# Recognition of a PhnB-like domain by an antibody Fv

The surface that the antibody covered on this bacterial PhnB-like domain-containing protein had two parts. One was a helix with acidic residues at its start and a lysine farther along. The other was a proline-containing loop and the adjoining strand, which offered nonpolar side chains and exposed backbone.

Target sequence: MAYDVPGAQSYDAGDKPVFVSVRGTDGDEITAYWKGLSQGATVVQDLAPAGWSPLYGMLKDRFGVTWVLDVTG

Starting Fv, heavy and light variable domains: VH: QVQLQESGPGLVAPSQSLSITCTVSGFSLTKYNVNWVRQPPGKGLEWLGMISKKGSTSYNSALKSRLSISKDNSKSQVFLKMNSLHTDDTARYYCARLKNLAADYWGQGTTLTVSS VL: DIVLTQSPASLSASVGETVTITCRASGNIGYHLAWYQQKQGKSPQLLVYYALRLADGVPSRFSGSGSGTQYSLKINSLQPDDFGSYYCQHLYDSPYTFGGGTKLEIK

Backbone model:
């Protein structure tokens, strides 16, 4: 993980968060990844249907990595 | 066009074994999971088990000791085997394709009667 | 095992009415719920997946709603073709159990 700016507590102070995007056509695989990642995580947006995606969720894991999971469709 | 078709023995004696074949067309068993579901006469749907696209299986907790699901990807066939049949196993048996965590295509079902 | 309790078990309604069928889960299933229609003598047919999304070809008078443990299927302006049995199924954790069903009969 690389920062362009210091500290995650300062979103706009030059820190860039690490995002990992996991996309798939298989809802059961996406759900399994979500369940594993959500242990000890802060859920930003619960895994749920969205207007742009059949199933979409966002969480920040215990190491500070932000994950976006979605089913493509 | 996606199709599933079940074929089985129709009538079986108690204590014997059931073997039902689900033949699929219009999709690959390497890309979709397949469910087995049964429905006793006049009753609701009961999930029996699933085989994943990767070949892993899961089963109804109450029936697990008597069930086995397998497949042959090259023949486009999924197999349901159930041992130690009781008259309570009389039902219509369906296979169904899973997509988007739902059974989007179902076979017509095949009726099993367990009777002496 | 997550248990789904459907209600009502049966109901009668007239053409043109609006009905709602509910499905309560014994644990959080996170929108992993499907609704099926089964007409007498026929295989089940998918109506709703991911709790909220209509399957292709299903009329817009059908809708799914809910979250967590409480889900509903609503049918606006009932048509003669809508009478039959309805089932919910969760697909969150194995086993993927069904609700007990709701029989919708013409009044």
């Amino acid at each position: 993980m690389a920062y362009d700016v210091p500290g995650a507590q300062s979103y706009d102070a030059g820190d860039k968060p690490v995002f990992v995007s996991v996309r798939g056509t298989d809802g059961d695989e996406i759900t399994a990844y979500w369940k594993g990642l959500s242990q000890g995580a802060t859920v930003v947006q619960d895994l749920a249907p969205a207007g742009w995606s059949p199933l979409y969720g966002m969480l920040k894991d215990r190491f500070g990595v932000t994950w976006v999971l979605d089913v493509t469709g | 066009q996606v199709q599933l078709q079940e074929s089985g023995p129709g009538l079986v004696a108690p204590s014997q074994s059931l073997s039902i074949t689900c033949t699929v067309s219009g999709f690959s068993l390497t890309k979709y999971n397949v469910n087995w579901v049964r429905q006793p006469p006049g009753k609701g749907l009961e999930w029996l088990g699933m085989i994943s696209k990767k070949g892993s299986t899961s089963y109804n907790s109450a029936l697990k000791s008597r069930l086995s699901i397998s497949k042959d990807n090259s023949k486009s066939q999924v197999f349901l085997k159930m041992n130690s049949l009781h008259t309570d196993d009389t039902a219509r048996y369906y296979c169904a394709r899973l997509k988007n965590l739902a059974a989007d295509y179902w076979g017509q079902g095949t009726t099993l009667t367990v009777s002496s | 095992d997550i248990v789904l309790t459907q209600s009502p078990a049966s109901l009668s309604a007239s053409v043109g009415e609006t009905v709602t069928i509910t499905c309560r889960a014994s644990g959080n299933i996170g929108y992993h719920l499907a609704w099926y229609q089964q007409k007498q003598g026929k295989s089940p047919q998918l109506l709703v997946y991911y709790a909220l999304r209509l399957a292709d070809g299903v009329p817009s008078r059908f809708s799914g709603s809910g979250s967590g443990t409480q889900y509903s299927l609503k049918i606006n302006s009932l048509q003669p073709d809508d009478f039959g049995s309805y089932y919910c199924q969760h697909l969150y954790d194995s086993p993927y159990t069904f609700g007990g069903g709701t029989k919708l009969e013409i009044k």

All structures and effects on binding were computed rather than measured. Numbering runs sequentially along each chain; residues marked heavy or light belong to the antibody, and the others to the target. Each variant was compared with the parent sequence, the best design up to that point.

In the starting model, heavy Lys53 and Lys54 formed salt bridges with Asp26 and Glu29, heavy Asn33 hydrogen-bonded to Asp28, and light Asp93 paired with Lys35. Light CDR1 and CDR2 covered the loop from Ala48 to Pro54.

## Light Tyr31 to Ile and light Leu52 to Trp

The predicted affinity of the variant with light Tyr31 to Ile and Leu52 to Trp sank below that of the parent sequence. The tyrosine had rested on Ala48 and Pro49, and the leucine on Pro49. The variant could not be placed reliably on the target, and either the lost ring or the added bulk may have been responsible.

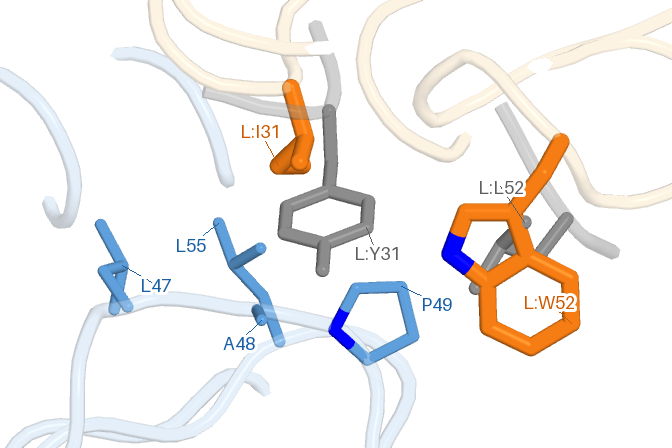
Light Tyr31 to Ile and Leu52 to Trp near Ala48 and Pro49, with old side chains gray, new ones orange and target residues blue. Dashes in these pictures mark polar contacts in a single prediction; the discussion ignores those that don't recur across predictions.

## Heavy Met50 to Lys

The computed effect of heavy Met50 to Lys on target engagement was negligible. Neither side chain made a lasting contact from this CDR2 position. Elsewhere, heavy Lys54 lost its salt bridge to Glu29 and light Arg53 its hydrogen bond to Ala50. The methionine was retained.

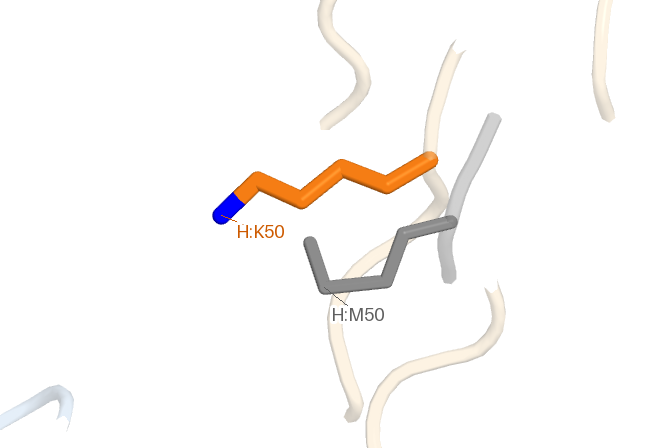
Heavy Met50 to Lys, with no target residue near enough to draw.

## Light Arg53 to Gly

When light Arg53 was replaced by Gly, predicted affinity held. The arginine had lain against Pro54 and bonded to the Ala50 backbone, whereas glycine only grazed Pro49; the heavy Lys54 salt bridge also lapsed. The arginine stayed, though its contacts apparently contributed little.

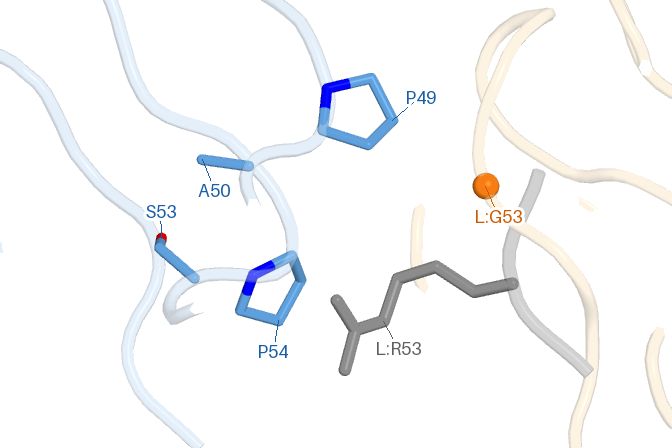
Light Arg53 to Gly beside Pro49, Ala50, Ser53 and Pro54.

## Light Tyr31 to Leu

The light Tyr31 to Leu variant was predicted to bind more weakly than the parent sequence. With the tyrosine gone from Ala48 and Pro49, no dependable binding geometry emerged. Aromatic faces stack well on proline, and a branched aliphatic group was probably a poor substitute.

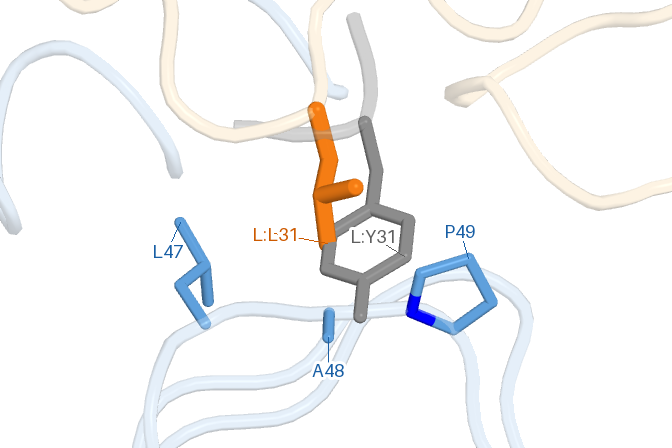
Light Tyr31 to Leu beside Leu47, Ala48 and Pro49.

## Heavy Leu101 to Gln and light Arg53 to His

Together, heavy Leu101 to Gln and light Arg53 to His greatly improved modelled engagement. In heavy CDR3, glutamine kept the leucine's packing against Gly27 and Asp28 and added a hydrogen bond to Thr31. Histidine gave up the Ala50 bond but touched both Pro49 and Pro54 and bonded to the backbone of Ser53 and Pro54.

Each new side chain combined packing with hydrogen bonding, which plausibly suited these partly polar sites, although their contributions could not be separated. This variant became the parent sequence.

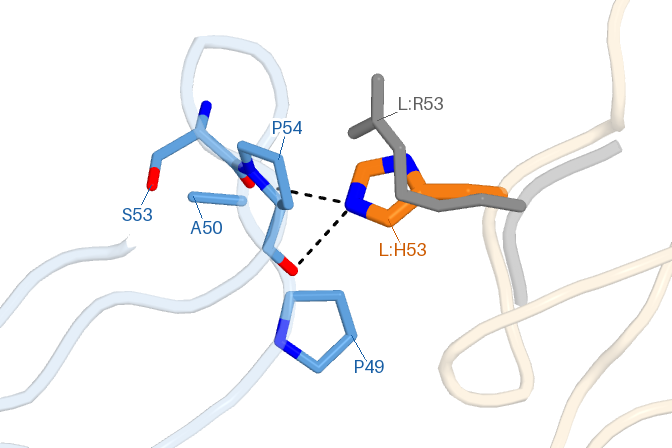
Light Arg53 to His among Pro49, Ala50, Ser53 and Pro54.

## Light Tyr31 to Phe and light Tyr50 to Asn

When light Tyr31 to Phe and Tyr50 to Asn were introduced, predicted affinity fell sharply. The tyrosines had covered Ala48 and Pro49, and Pro54 and Leu55, respectively, and the variant's placement was uncertain. Phenylalanine preserved a ring, making the small, polar asparagine the likelier cause, but neither was tested alone.

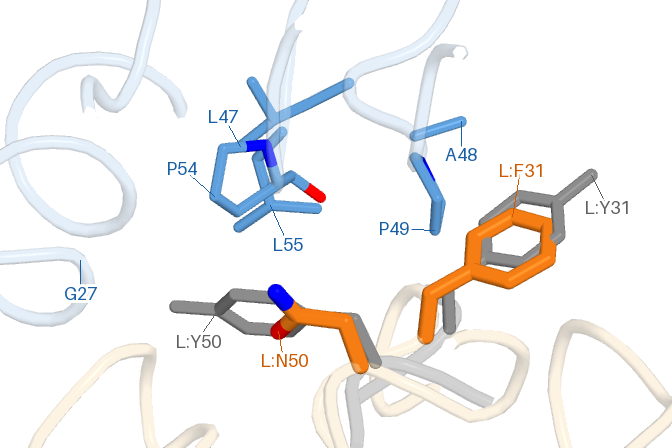
Light Tyr31 to Phe and Tyr50 to Asn near Ala48, Pro49, Pro54 and Leu55.

## Heavy Asn100 to Arg

The computed affinity of the heavy Asn100 to Arg variant rose above that of the parent sequence. Asparagine had only brushed Pro54 and Val71. Arginine lay against Pro54 and hydrogen-bonded to the backbone of Gly73, suggesting that its length bridged a gap the shorter residue had left. It was carried forward.

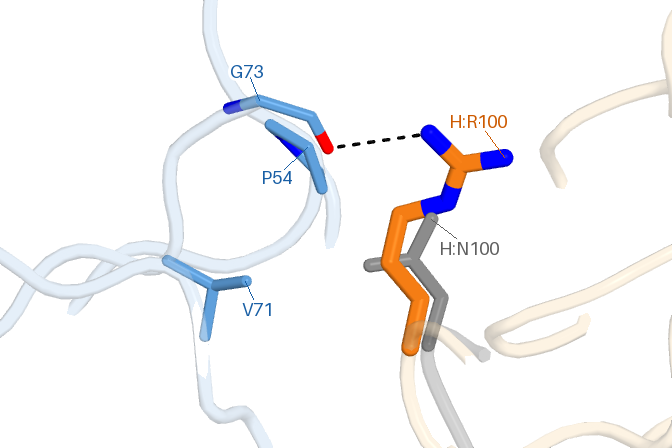
Heavy Asn100 to Arg near Pro54, Val71 and Gly73.

## Heavy Lys99 to Asp and light Tyr50 to Trp

Heavy Lys99 to Asp with light Tyr50 to Trp reduced predicted engagement. Aspartate lost the lysine's marginal contact with Gly73, while tryptophan kept Pro54 and Leu55 and reached Val71. Heavy Gln101 gained a bond to Asp28, but heavy Arg100 lost its hold on Pro54 and Gly73, and heavy Lys53 its packing on Asp26. Either the neighbouring negative charge or the larger ring might have displaced the arginine.

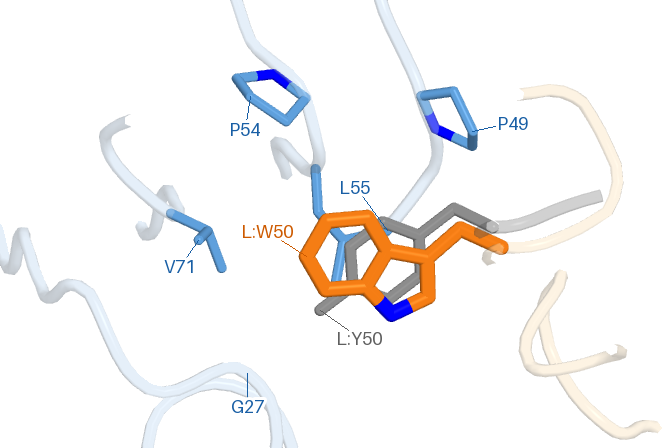
Light Tyr50 to Trp near Pro54, Leu55 and Val71.

## Heavy Gln101 to Arg

When heavy Gln101 became Arg, modelled affinity dropped steeply. Arginine formed a salt bridge with Asp28, but gave up the Gly27 packing and Thr31 hydrogen bond and brought its charge close to Lys35. Light Tyr92 also lost contact with Thr31, and heavy Lys53 its packing on Asp26. Repulsion and poorer fit probably outweighed the new ion pair.

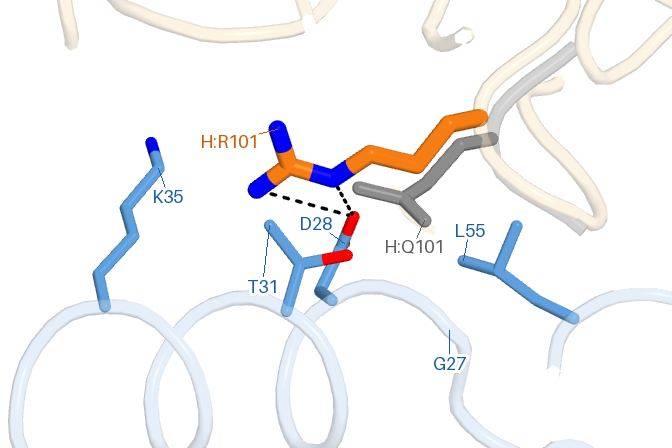
Heavy Gln101 to Arg among Gly27, Asp28, Thr31 and Lys35.

## Light His32 to Leu and light His53 to Tyr

The predicted affinity of the variant with light His32 to Leu and His53 to Tyr fell far below that of the parent sequence. Leucine still touched Thr31 but could not supply the histidine's hydrogen bond, and light Tyr92 slipped off that threonine. The new tyrosine kept both proline contacts while exchanging the Pro54 backbone bond for one to Ala50. Poorer recognition of Thr31 was a plausible cause, though not an isolated one.

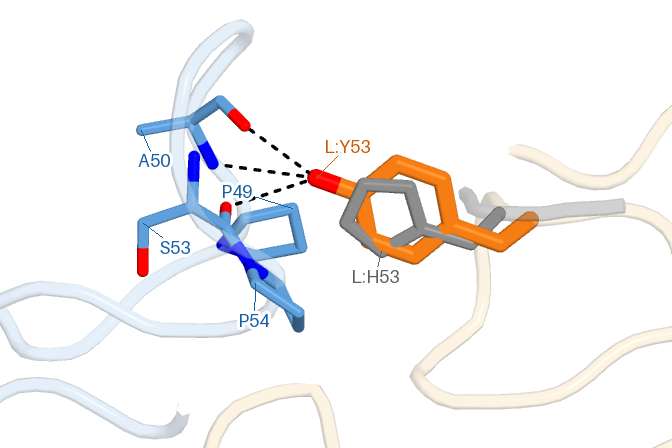
Light His53 to Tyr beside Pro49, Ala50, Ser53 and Pro54.

## Heavy Met50 to Lys and light Tyr96 to Lys

Computed engagement improved with heavy Met50 to Lys and light Tyr96 to Lys. Neither original residue had made steady contact, whereas both lysines formed salt bridges with Asp28. Heavy Gln101 also bonded to that aspartate, while heavy Lys53 lost its salt bridge to Asp26.

The heavy replacement had been neutral alone in the starting sequence, so its new contact may have depended on the second lysine or on the intervening replacements. Both lysines entered the parent sequence.

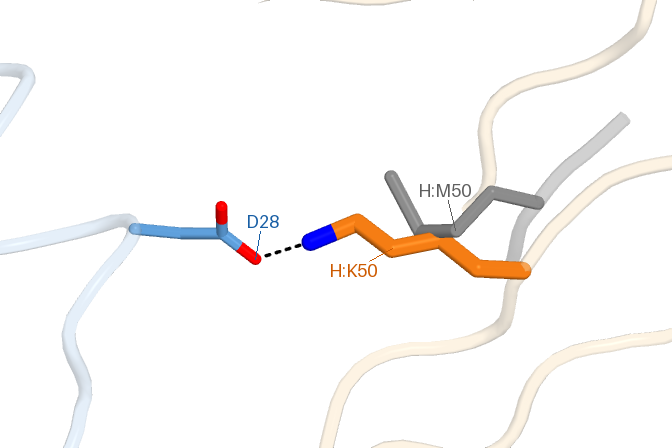
Heavy Met50 to Lys beside Asp28.

## Light Leu91 to Thr

When light Leu91 was replaced by Thr, predicted affinity rose. Both residues made only glancing contact with Asp28 from CDR3. Elsewhere, heavy Lys53 traded packing on Asp26 for a hydrogen bond to Thr25. The local contacts did not explain the gain. The threonine was kept.

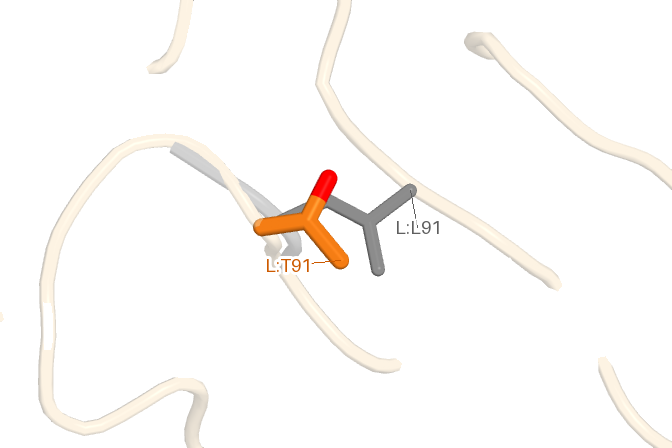
Light Leu91 to Thr, with no target residue near enough to draw.

## Heavy Lys99 to Gln

The heavy Lys99 to Gln variant's computed affinity stayed level with that of the parent sequence. Glutamine skimmed Gly73 as lysine had, and heavy Lys53 regained its packing on Asp26. A positive charge seemed unnecessary at this peripheral position, but the lysine remained.

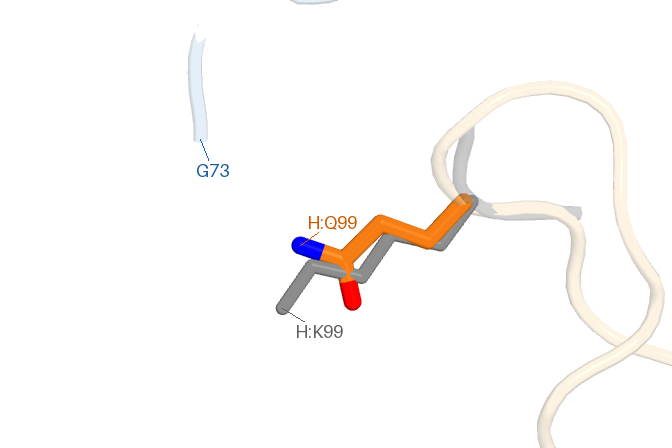
Heavy Lys99 to Gln near Gly73.

## Heavy Arg100 to Lys and light Tyr50 to Gln

Heavy Arg100 to Lys with light Tyr50 to Gln greatly reduced modelled engagement. Lysine preserved the charge but lost the Gly73 bond and scarcely reached Pro54. Glutamine exchanged packing on Pro54 and Leu55 for contact with Pro49 and a bond to the Pro54 backbone. Light Leu52 left Pro49, and light His53 lost its backbone bonds. New contacts at Thr25 and Lys35 apparently could not offset this disruption around the loop.

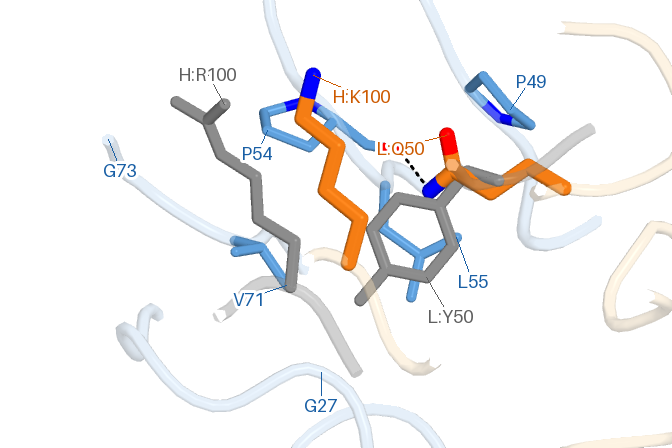
Light Tyr50 to Gln and heavy Arg100 to Lys near Pro49, Pro54, Leu55 and Gly73.

## Light Tyr50 to Trp

When light Tyr50 to Trp was introduced alone, predicted affinity fell markedly. The indole again extended the tyrosine's contacts to Val71, but light His53 lost its packing on Pro54 and its bond to Ser53. The larger ring probably crowded its neighbours, consistent with the disturbance of heavy Arg100 in the earlier variant carrying this replacement.

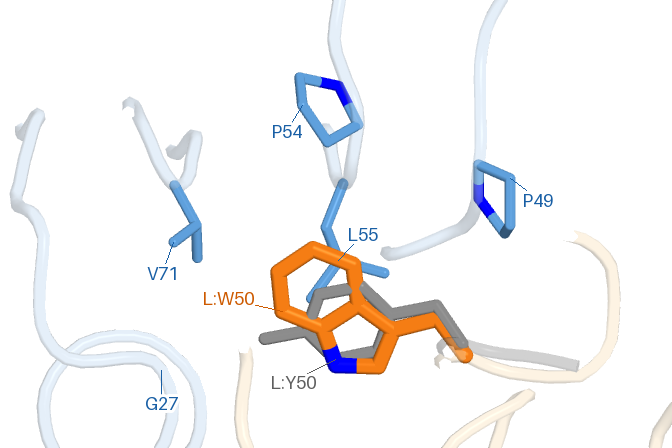
Light Tyr50 to Trp near Pro49, Pro54, Leu55 and Val71.

## Light Tyr31 to Asp and light Tyr50 to Asp

The expected affinity of the variant with light Tyr31 to Asp and Tyr50 to Asp sank far below that of the parent sequence. No reliable complex was obtained. The rings had covered Ala48, Pro49, Pro54 and Leu55, nonpolar residues that would offer little compensation for stripping water from carboxylates.

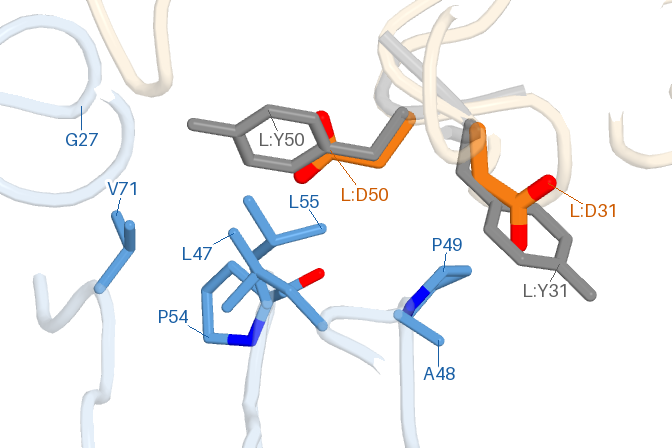
Light Tyr31 to Asp and Tyr50 to Asp near Ala48, Pro49, Pro54 and Leu55, with the variant overlaid on the parent's pose.

## Light Tyr31 to Trp

Light Tyr31 to Trp left predicted engagement comparable to that of the parent sequence. Tryptophan preserved the packing on Ala48 and Pro49 and also reached Asp46. Set against the leucine result, this suggested that the site preferred an aromatic face and had room for a larger one. The tyrosine was retained.

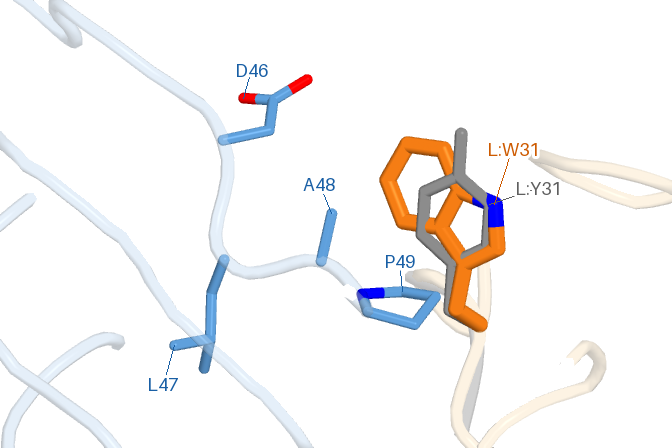
Light Tyr31 to Trp beside Asp46, Leu47, Ala48 and Pro49.

## What the predictions favored

The best design was the one completed by light Leu91 to Thr. It also carried heavy Met50 to Lys, Asn100 to Arg and Leu101 to Gln, and light Arg53 to His and Tyr96 to Lys. Its interface was modelled with confidence, and its predicted binding far exceeded that of the starting Fv.

Final sequence: VH: QVQLQESGPGLVAPSQSLSITCTVSGFSLTKYNVNWVRQPPGKGLEWLGKISKKGSTSYNSALKSRLSISKDNSKSQVFLKMNSLHTDDTARYYCARLKRQAADYWGQGTTLTVSS VL: DIVLTQSPASLSASVGETVTITCRASGNIGYHLAWYQQKQGKSPQLLVYYALHLADGVPSRFSGSGSGTQYSLKINSLQPDDFGSYYCQHTYDSPKTFGGGTKLEIK

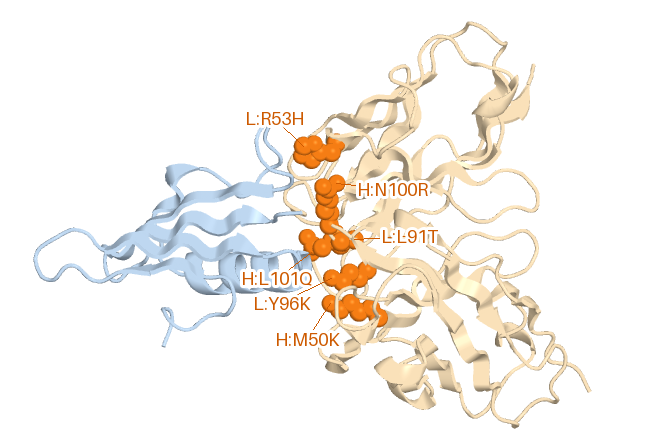
The final complex, with the target pale blue, the Fv pale orange and the replaced side chains as orange spheres.

At the helix, the predictions favored charges placed to match individual partners: heavy Lys50 and light Lys96 at Asp28, heavy Lys54 at Glu29, and light Asp93 at Lys35. Thr31 was best served by neutral hydrogen-bonding groups, heavy Gln101 and light His32.

At the loop, they favored rings against prolines: tyrosine or tryptophan at light 31, tyrosine at light 50, and histidine at light 53, where it also bonded to the backbone. Heavy 100 was best filled by arginine, which spanned Pro54 and Gly73. Threonine was preferred to leucine at light 91 for unclear reasons, and heavy 99 tolerated loss of its charge.

The predictions disfavored aliphatic residues at light 31, extra bulk at light 50 and a positive charge at heavy 101, close to Lys35. Every variant that put a small polar or acidic residue in place of light Tyr50 also fared poorly, although each carried a second replacement.